Interviewer: Our target is a thioesterase from Minwuia, possibly a single domain of it. The site combines an exposed strand with a neighbouring helix and loops.

Target sequence: MVRAEQCDHFGHMNVQFYDAALSDAFLHMLSLIGLGPAVVKQRRLGLAAVSMELKFRRELRPGDLYMVETGFLEVTERQVHTAHRMTRLTDGVLALNAHSLGFPFDLEARKRTIMPDDILAAARTFVAPKEAFGL

Starting minibinder, 93 residues: DEEFEREIEEGEKEFRKDAEEALKSGKITEEQYREMLKNLESLKAQMRENKRNPSPDEVTFTIKFPEGAGENFPYVFRLYLAFIDHVVFFILN

How do they meet?

Designer: The binder's strand pairs with target V50 to F56, while its third helix covers target V15, Y18, D19 and F56. However plausible, all structures and binding effects here are computed, not measured. Each step changes binder residues in the baseline, the best design so far, and only improvements carry forward.

Interviewer: Binder D57 grazes target F56, R57 and R58, and L92 rests on both arginines. I'm worried D57E+L92K might wreck binding. Should I be?

Designer: No, predicted binding stays about the same. E57 remains peripheral, while K92 lies against target R57 and hydrogen-bonds to its backbone, perhaps offsetting lost packing.

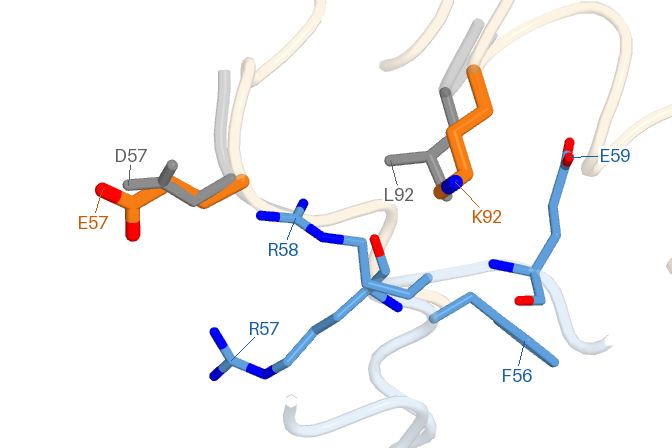
D57E+L92K beside target F56, R57 and R58, with old side chains gray, new ones orange and target residues blue. Dashes in these pictures mark polar contacts in a single prediction; the text goes by what most predictions agree on, which may be fewer bonds.

Interviewer: Binder F61 touches target L54 and F56, F65 spans target A49 to M52, E67 pairs with target R112, and L92 meets target R57 and R58. What would you anticipate from F61D+F65L+E67D+L92I?

Designer: A large predicted decline. No reliable pose emerges, so contacts cannot explain it. Putting a charge in place of F61's ring is a plausible cause, but four changes come together.

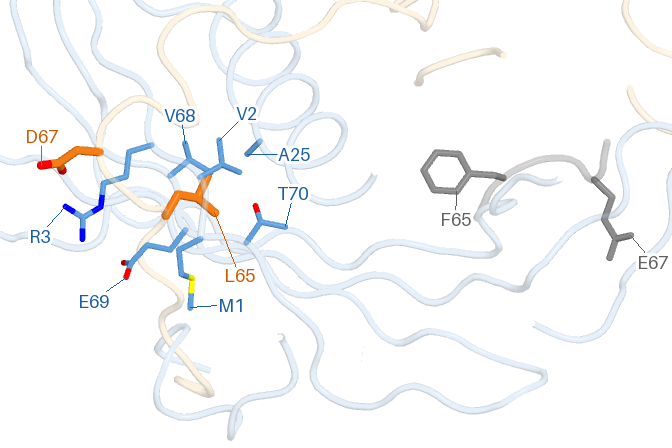
F65L+E67D laid onto the earlier pose, with target M1, V2, R3, A25 and V68 to T70.

Interviewer: Binder Y75 has no lasting target contact, and D85 sits against target V15. How does Y75A+D85L affect the bound state?

Designer: It is predicted to be stabilised, and this becomes the baseline. A75 stays out of contact, while L85 reaches target V15, Y18 and F56. Leucine probably suits this hydrophobic patch better than a carboxylate, which is costly to strip of water, though neither change is tested alone.

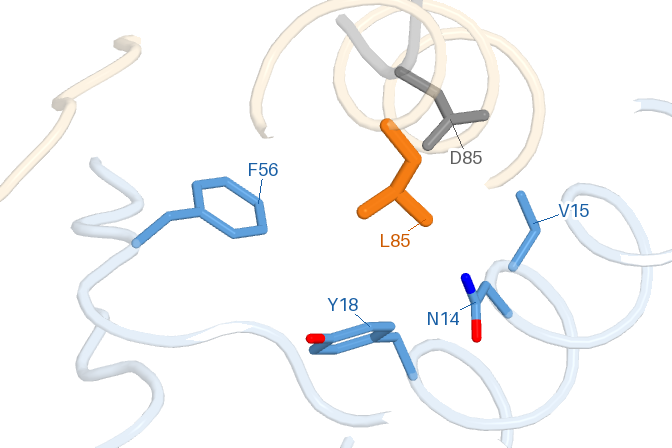
D85L with target N14, V15, Y18 and F56.

Interviewer: Binder D57 is peripheral, while I63 bonds to target M52's backbone and packs against target L54. Is D57I+I63L predicted to strengthen or weaken binding?

Designer: To weaken it. I57 hardly engages, and L63 keeps the backbone bond but loses target L54. Isoleucine's branching may fit better there, despite leucine's identical size.

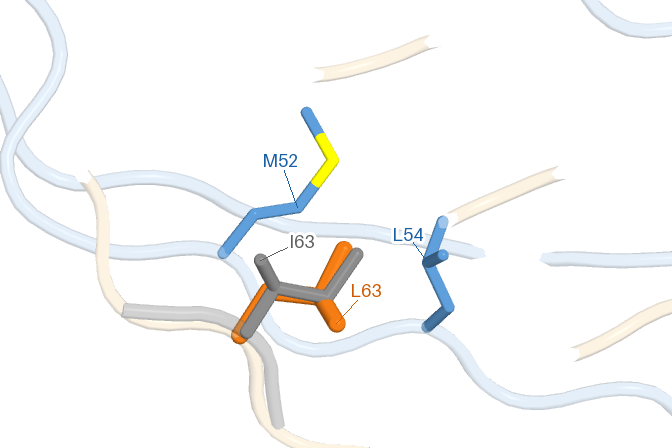
I63L with target M52 and L54.

Interviewer: Binder F73 rests on target A49, and R78 forms a salt bridge with target D19. Would F73M+R78K outcompete the baseline?

Designer: Plausibly not; they are predicted to be evenly matched. M73 still covers target A49, and K78 trades the bridge for packing on target V15. Neither the ring nor the bridge seems essential.

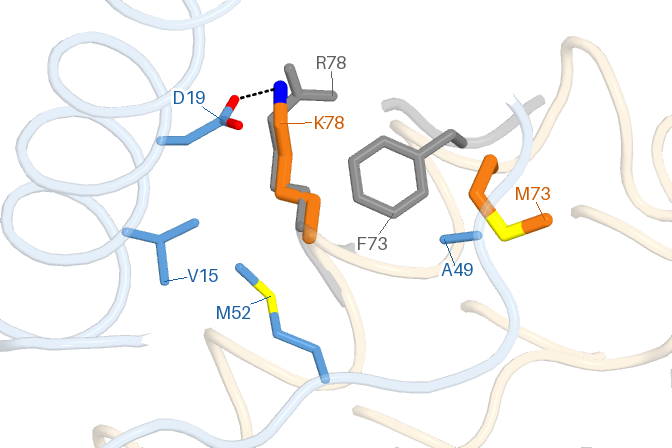
F73M+R78K with target V15, D19, A49 and M52.

Interviewer: Binder G70 skims target L47 and A48, L81 meets target Y18 and D19, A82 target V15, and V88 target F56. What does G70Y+L81S+A82Y+V88I do to predicted binding?

Designer: Decline, and a large one. Y70 reaches target A48, F103 and F105, and Y82 and I88 keep their predecessors' partners, but S81 only brushes target V15. Losing leucine's packing may be responsible, or the tyrosines may crowd the interface.

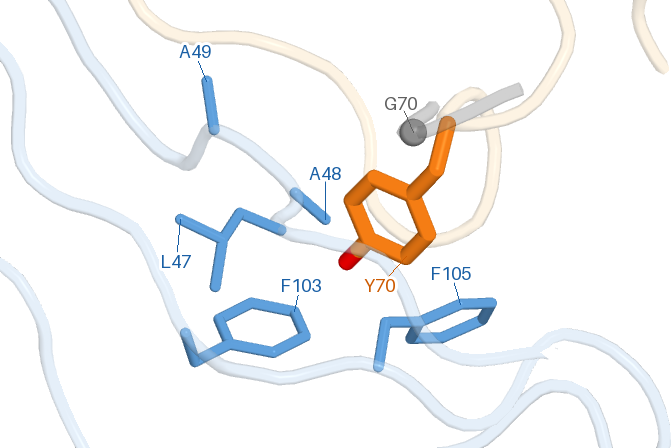
G70Y with target L47, A48, F103 and F105.

Interviewer: Beside peripheral D57, binder E58 bridges to target K55 and R57. Binder F61 and L85 share target F56. Should I worry about D57R+E58R+F61Y+L85Y?

Designer: Yes, binding is predicted to worsen. Binder R57 stays peripheral and Y61 keeps its contacts, but binder R58 faces two positive target residues, and Y85 exchanges target F56 for N14. Repulsion and poorer packing could both contribute.

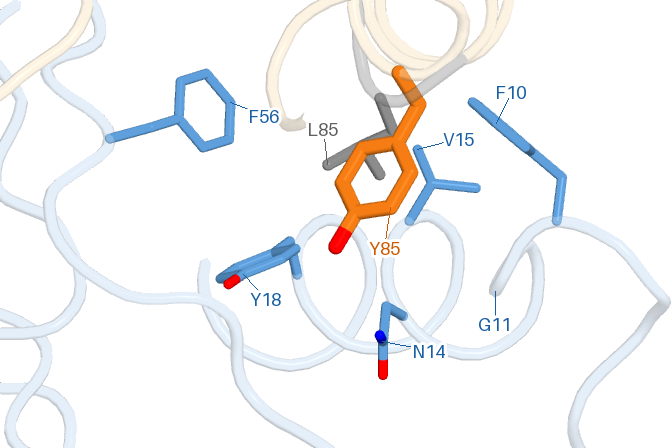
L85Y with target N14, V15, Y18 and F56.

Interviewer: Binder E58 has those salt bridges, and A82 touches target V15. If you tried E58G+A82G, what would you expect?

Designer: Essentially no difference in predicted binding. Both glycines make only glancing contact, but binder D57 now bridges to target K55, which may compensate.

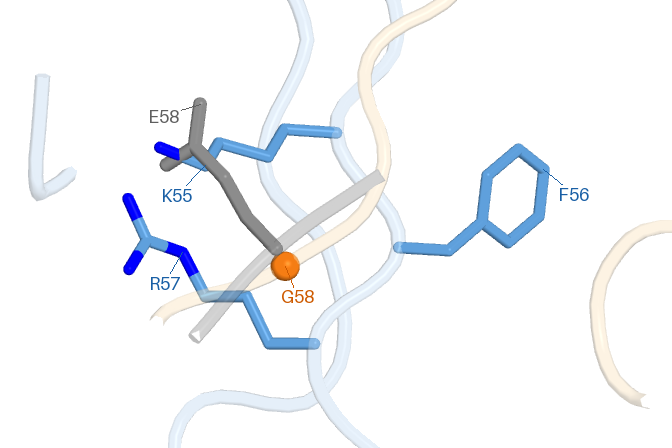
E58G with target K55, F56 and R57.

Interviewer: Binder L81 lies on target Y18 and D19, and F89 on target E59. How would you characterise the impact of L81Y+F89Y?

Designer: The modelled bound state is greatly destabilised. Y81 adds target L54 and F56, and Y89 hydrogen-bonds to target Y18 and M13's backbone. Yet binder I63, F77 and L92 each lose a contact. I suspect the larger Y81 displaces well-placed neighbours, so its extra contacts come at a price.

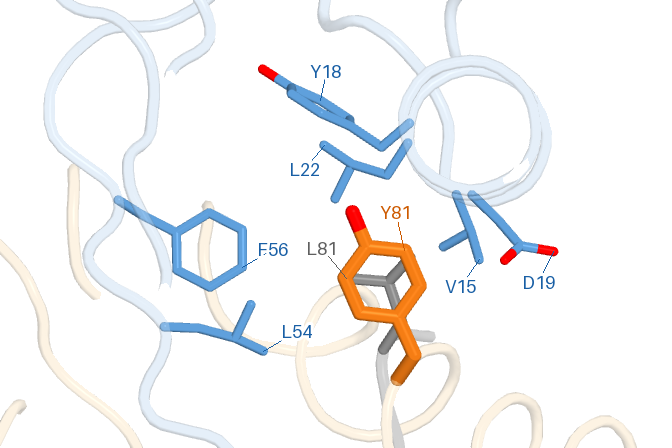
L81Y with target Y18, D19, L22, L54 and F56.

Interviewer: Binder E14 and S55 have no steady target partners, E58 holds its bridges, and G70 skims target L47 and A48. Would E14Q+S55K+E58G+G70V outcompete the baseline?

Designer: Yes, it is predicted to, and all four changes carry forward. Binder Q14 and K55 stay out of contact, and D57 again bridges to target K55 as G58 lets go. V70 nestles against target G46, L47, A48, F105 and L107. Covering that hydrophobic patch with a compact side chain is the likeliest benefit, although this step does not isolate it.

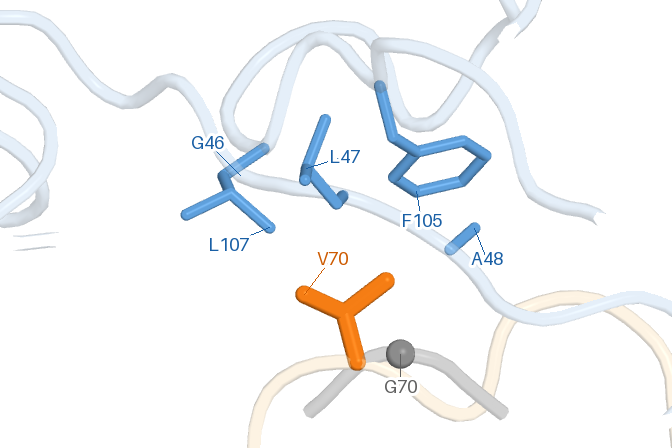
G70V with target G46, L47, A48, F105 and L107.

Interviewer: Binder E71 now pairs with target R110, and L92 touches target F56. A verdict on the predicted binding consequence of E71W+L92M?

Designer: None. W71 contacts target F26, L47, A49 and M52, and M92 adds target R57 and R58. However, the salt bridge disappears and binder V70, F73 and L81 each lose a contact, so gains and losses may cancel.

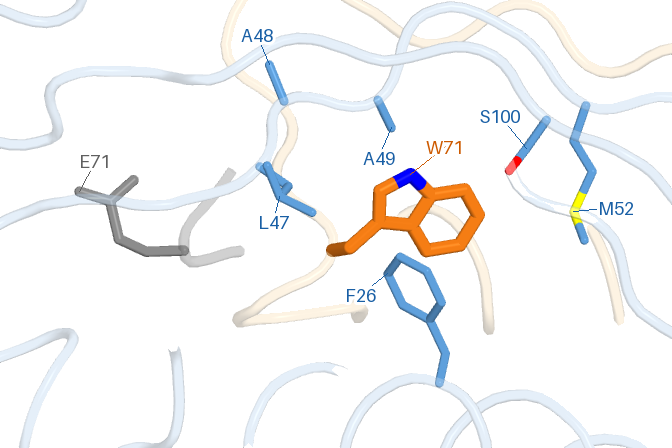
E71W with target F26, L47, A49 and M52, the old binder laid onto the new pose.

Interviewer: Binder V59 and F61 bond to the backbone at target F56 and L54, G68's backbone bonds to target R110, and R78 grazes the target helix. Might V59Y+F61R+G68L+R78H wreck binding?

Designer: Yes, predicted binding is far worse. There is no trustworthy pose to inspect. A charge again replaces F61, which suggests a cause, but losing glycine's flexibility could also matter.

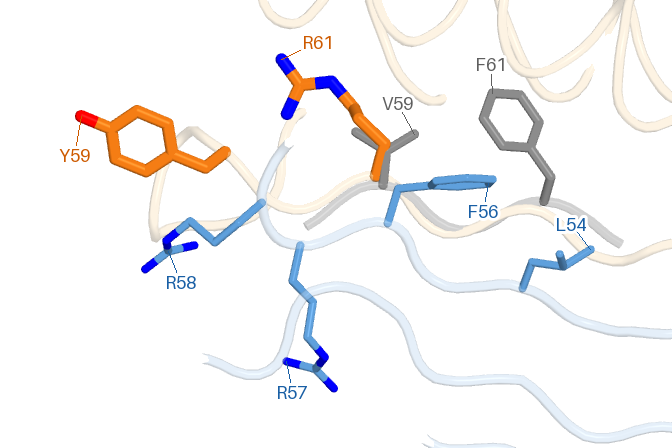
V59Y+F61R laid onto the earlier pose, with target L54, F56, R57 and R58.

Interviewer: Binder F65 covers target A49 to M52, while R78 brushes target V15, Q16 and D19. What would you anticipate from F65N+R78Y?

Designer: A predicted decline. Y78 packs against those three helix residues. N65 hydrogen-bonds to the backbone of target A49 and V50 but packs only on V50, and binder G68 and V70 lose contacts. Polar bonding apparently cannot replace the hydrophobic cover.

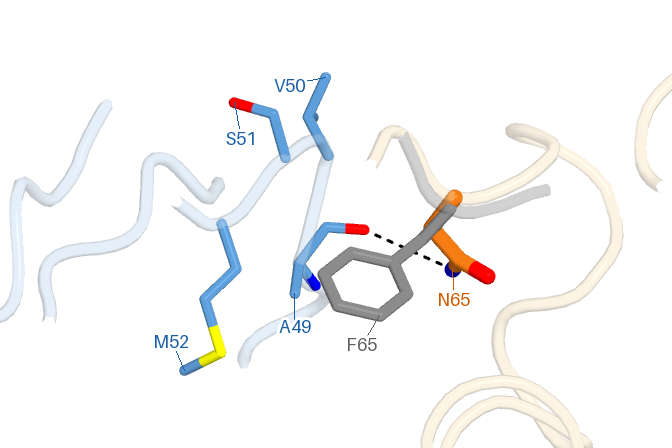
F65N with target A49 to M52.

Interviewer: With binder F65 on that same stretch and F90 against target F10, does F65M+F90L strengthen or weaken binding?

Designer: Neither; predicted binding is about level. M65 retains target A49 and V50, including the backbone bond, while L90 loses contact. Methionine seems hydrophobic enough to substitute, and touching target F10 looks optional.

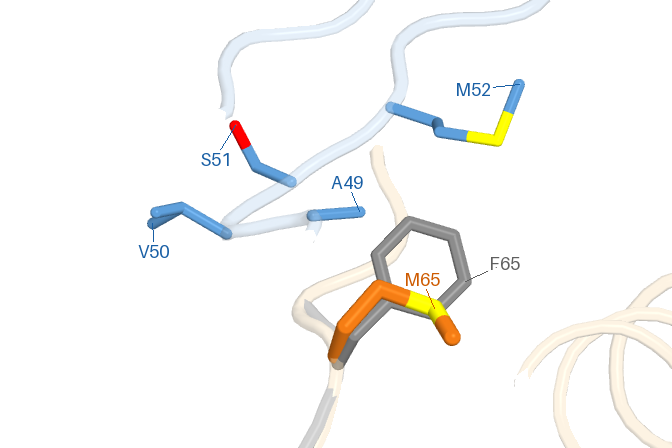
F65M with target A49 to M52.

Interviewer: Binder D57 bridges to target K55, and E71 to target R110. Would D57S+E71R beat the baseline?

Designer: Plausibly not; the predictions look evenly matched. S57 hydrogen-bonds to target K55, while R71 sits near the like charge of target R44. These loop salt bridges probably contribute little, perhaps because water screens them.

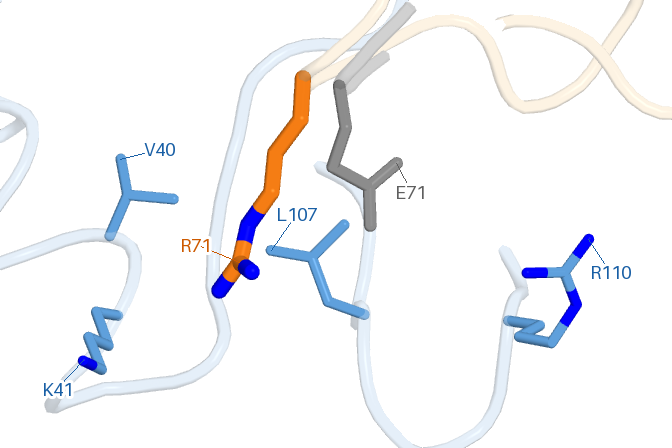
E71R with target V40, K41, L107 and R110.

Interviewer: Binder I63 packs against target L54, and A69 skims target A48 and A49. Describe the predicted effect of I63N+A69S.

Designer: Decline. S69 remains marginal, and N63 keeps the backbone bond to target M52 but loses L54. Leucine shows the same loss, strengthening the inference that this packing matters.

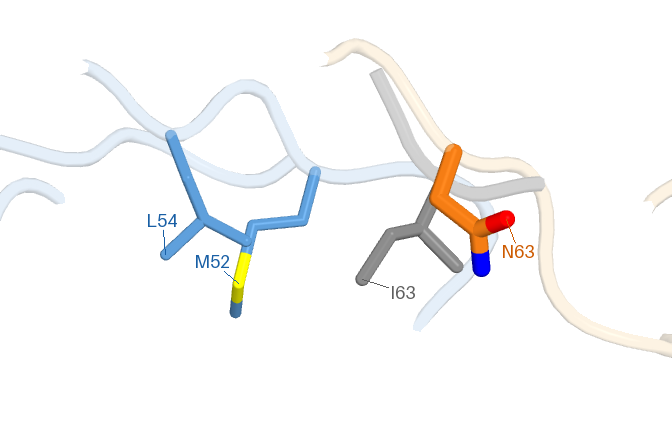
I63N with target M52 and L54.

Interviewer: Binder V59 pairs with target F56's backbone, and F77 rests on target L22 and M52. How does V59I+F77N affect the bound state?

Designer: It is predicted to be strongly destabilised. I59 keeps the backbone bond, but N77 has no stable contact, and binder V70 slips off target G46 to A48. The phenylalanine may both fill the interface and help position that loop.

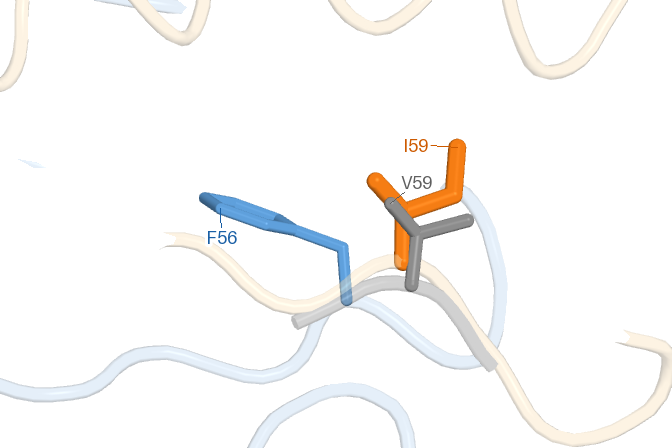
V59I with target F56.

Interviewer: Which design comes out best overall?

Designer: The one carrying E14Q+S55K+E58G+G70V+Y75A+D85L, which is predicted to bind far better than the start.

Its sequence: DEEFEREIEEGEKQFRKDAEEALKSGKITEEQYREMLKNLESLKAQMRENKRNPKPDGVTFTIKFPEGAVENFPAVFRLYLAFILHVVFFILN

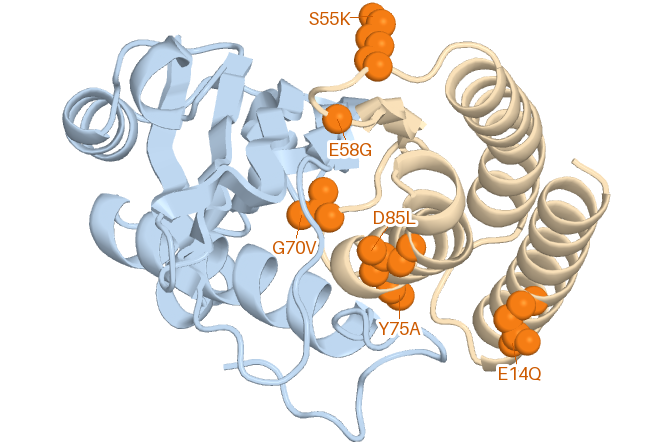
The final complex, target pale blue and binder pale orange, with side chains that differ from the start as orange spheres.

Interviewer: So what does this target want from a binder?

Designer: The predictions favour a strand whose backbone pairs with target V50 to F56, backed by hydrophobic side chains: on the binder, a ring at 61, isoleucine at 63, and phenylalanine or methionine at 65. In the binder's helix they favour F77 against target L22 and M52, and leucines at 81 and 85 over target V15 and Y18. In its loop, they favour a compact valine at 70 against target L47, F105 and L107.

Because changes come in groups, these assignments are inferences. The predictions argue against charge at binder position 61, asparagine at 63, 65 or 77, serine at 81, tyrosine at 81 or 85, and positive charge at 58. Binder positions 57, 71, 73, 78, 90 and 92 appear more forgiving, and a well-fitted hydrophobic centre seems to count for more than salt bridges around the rim.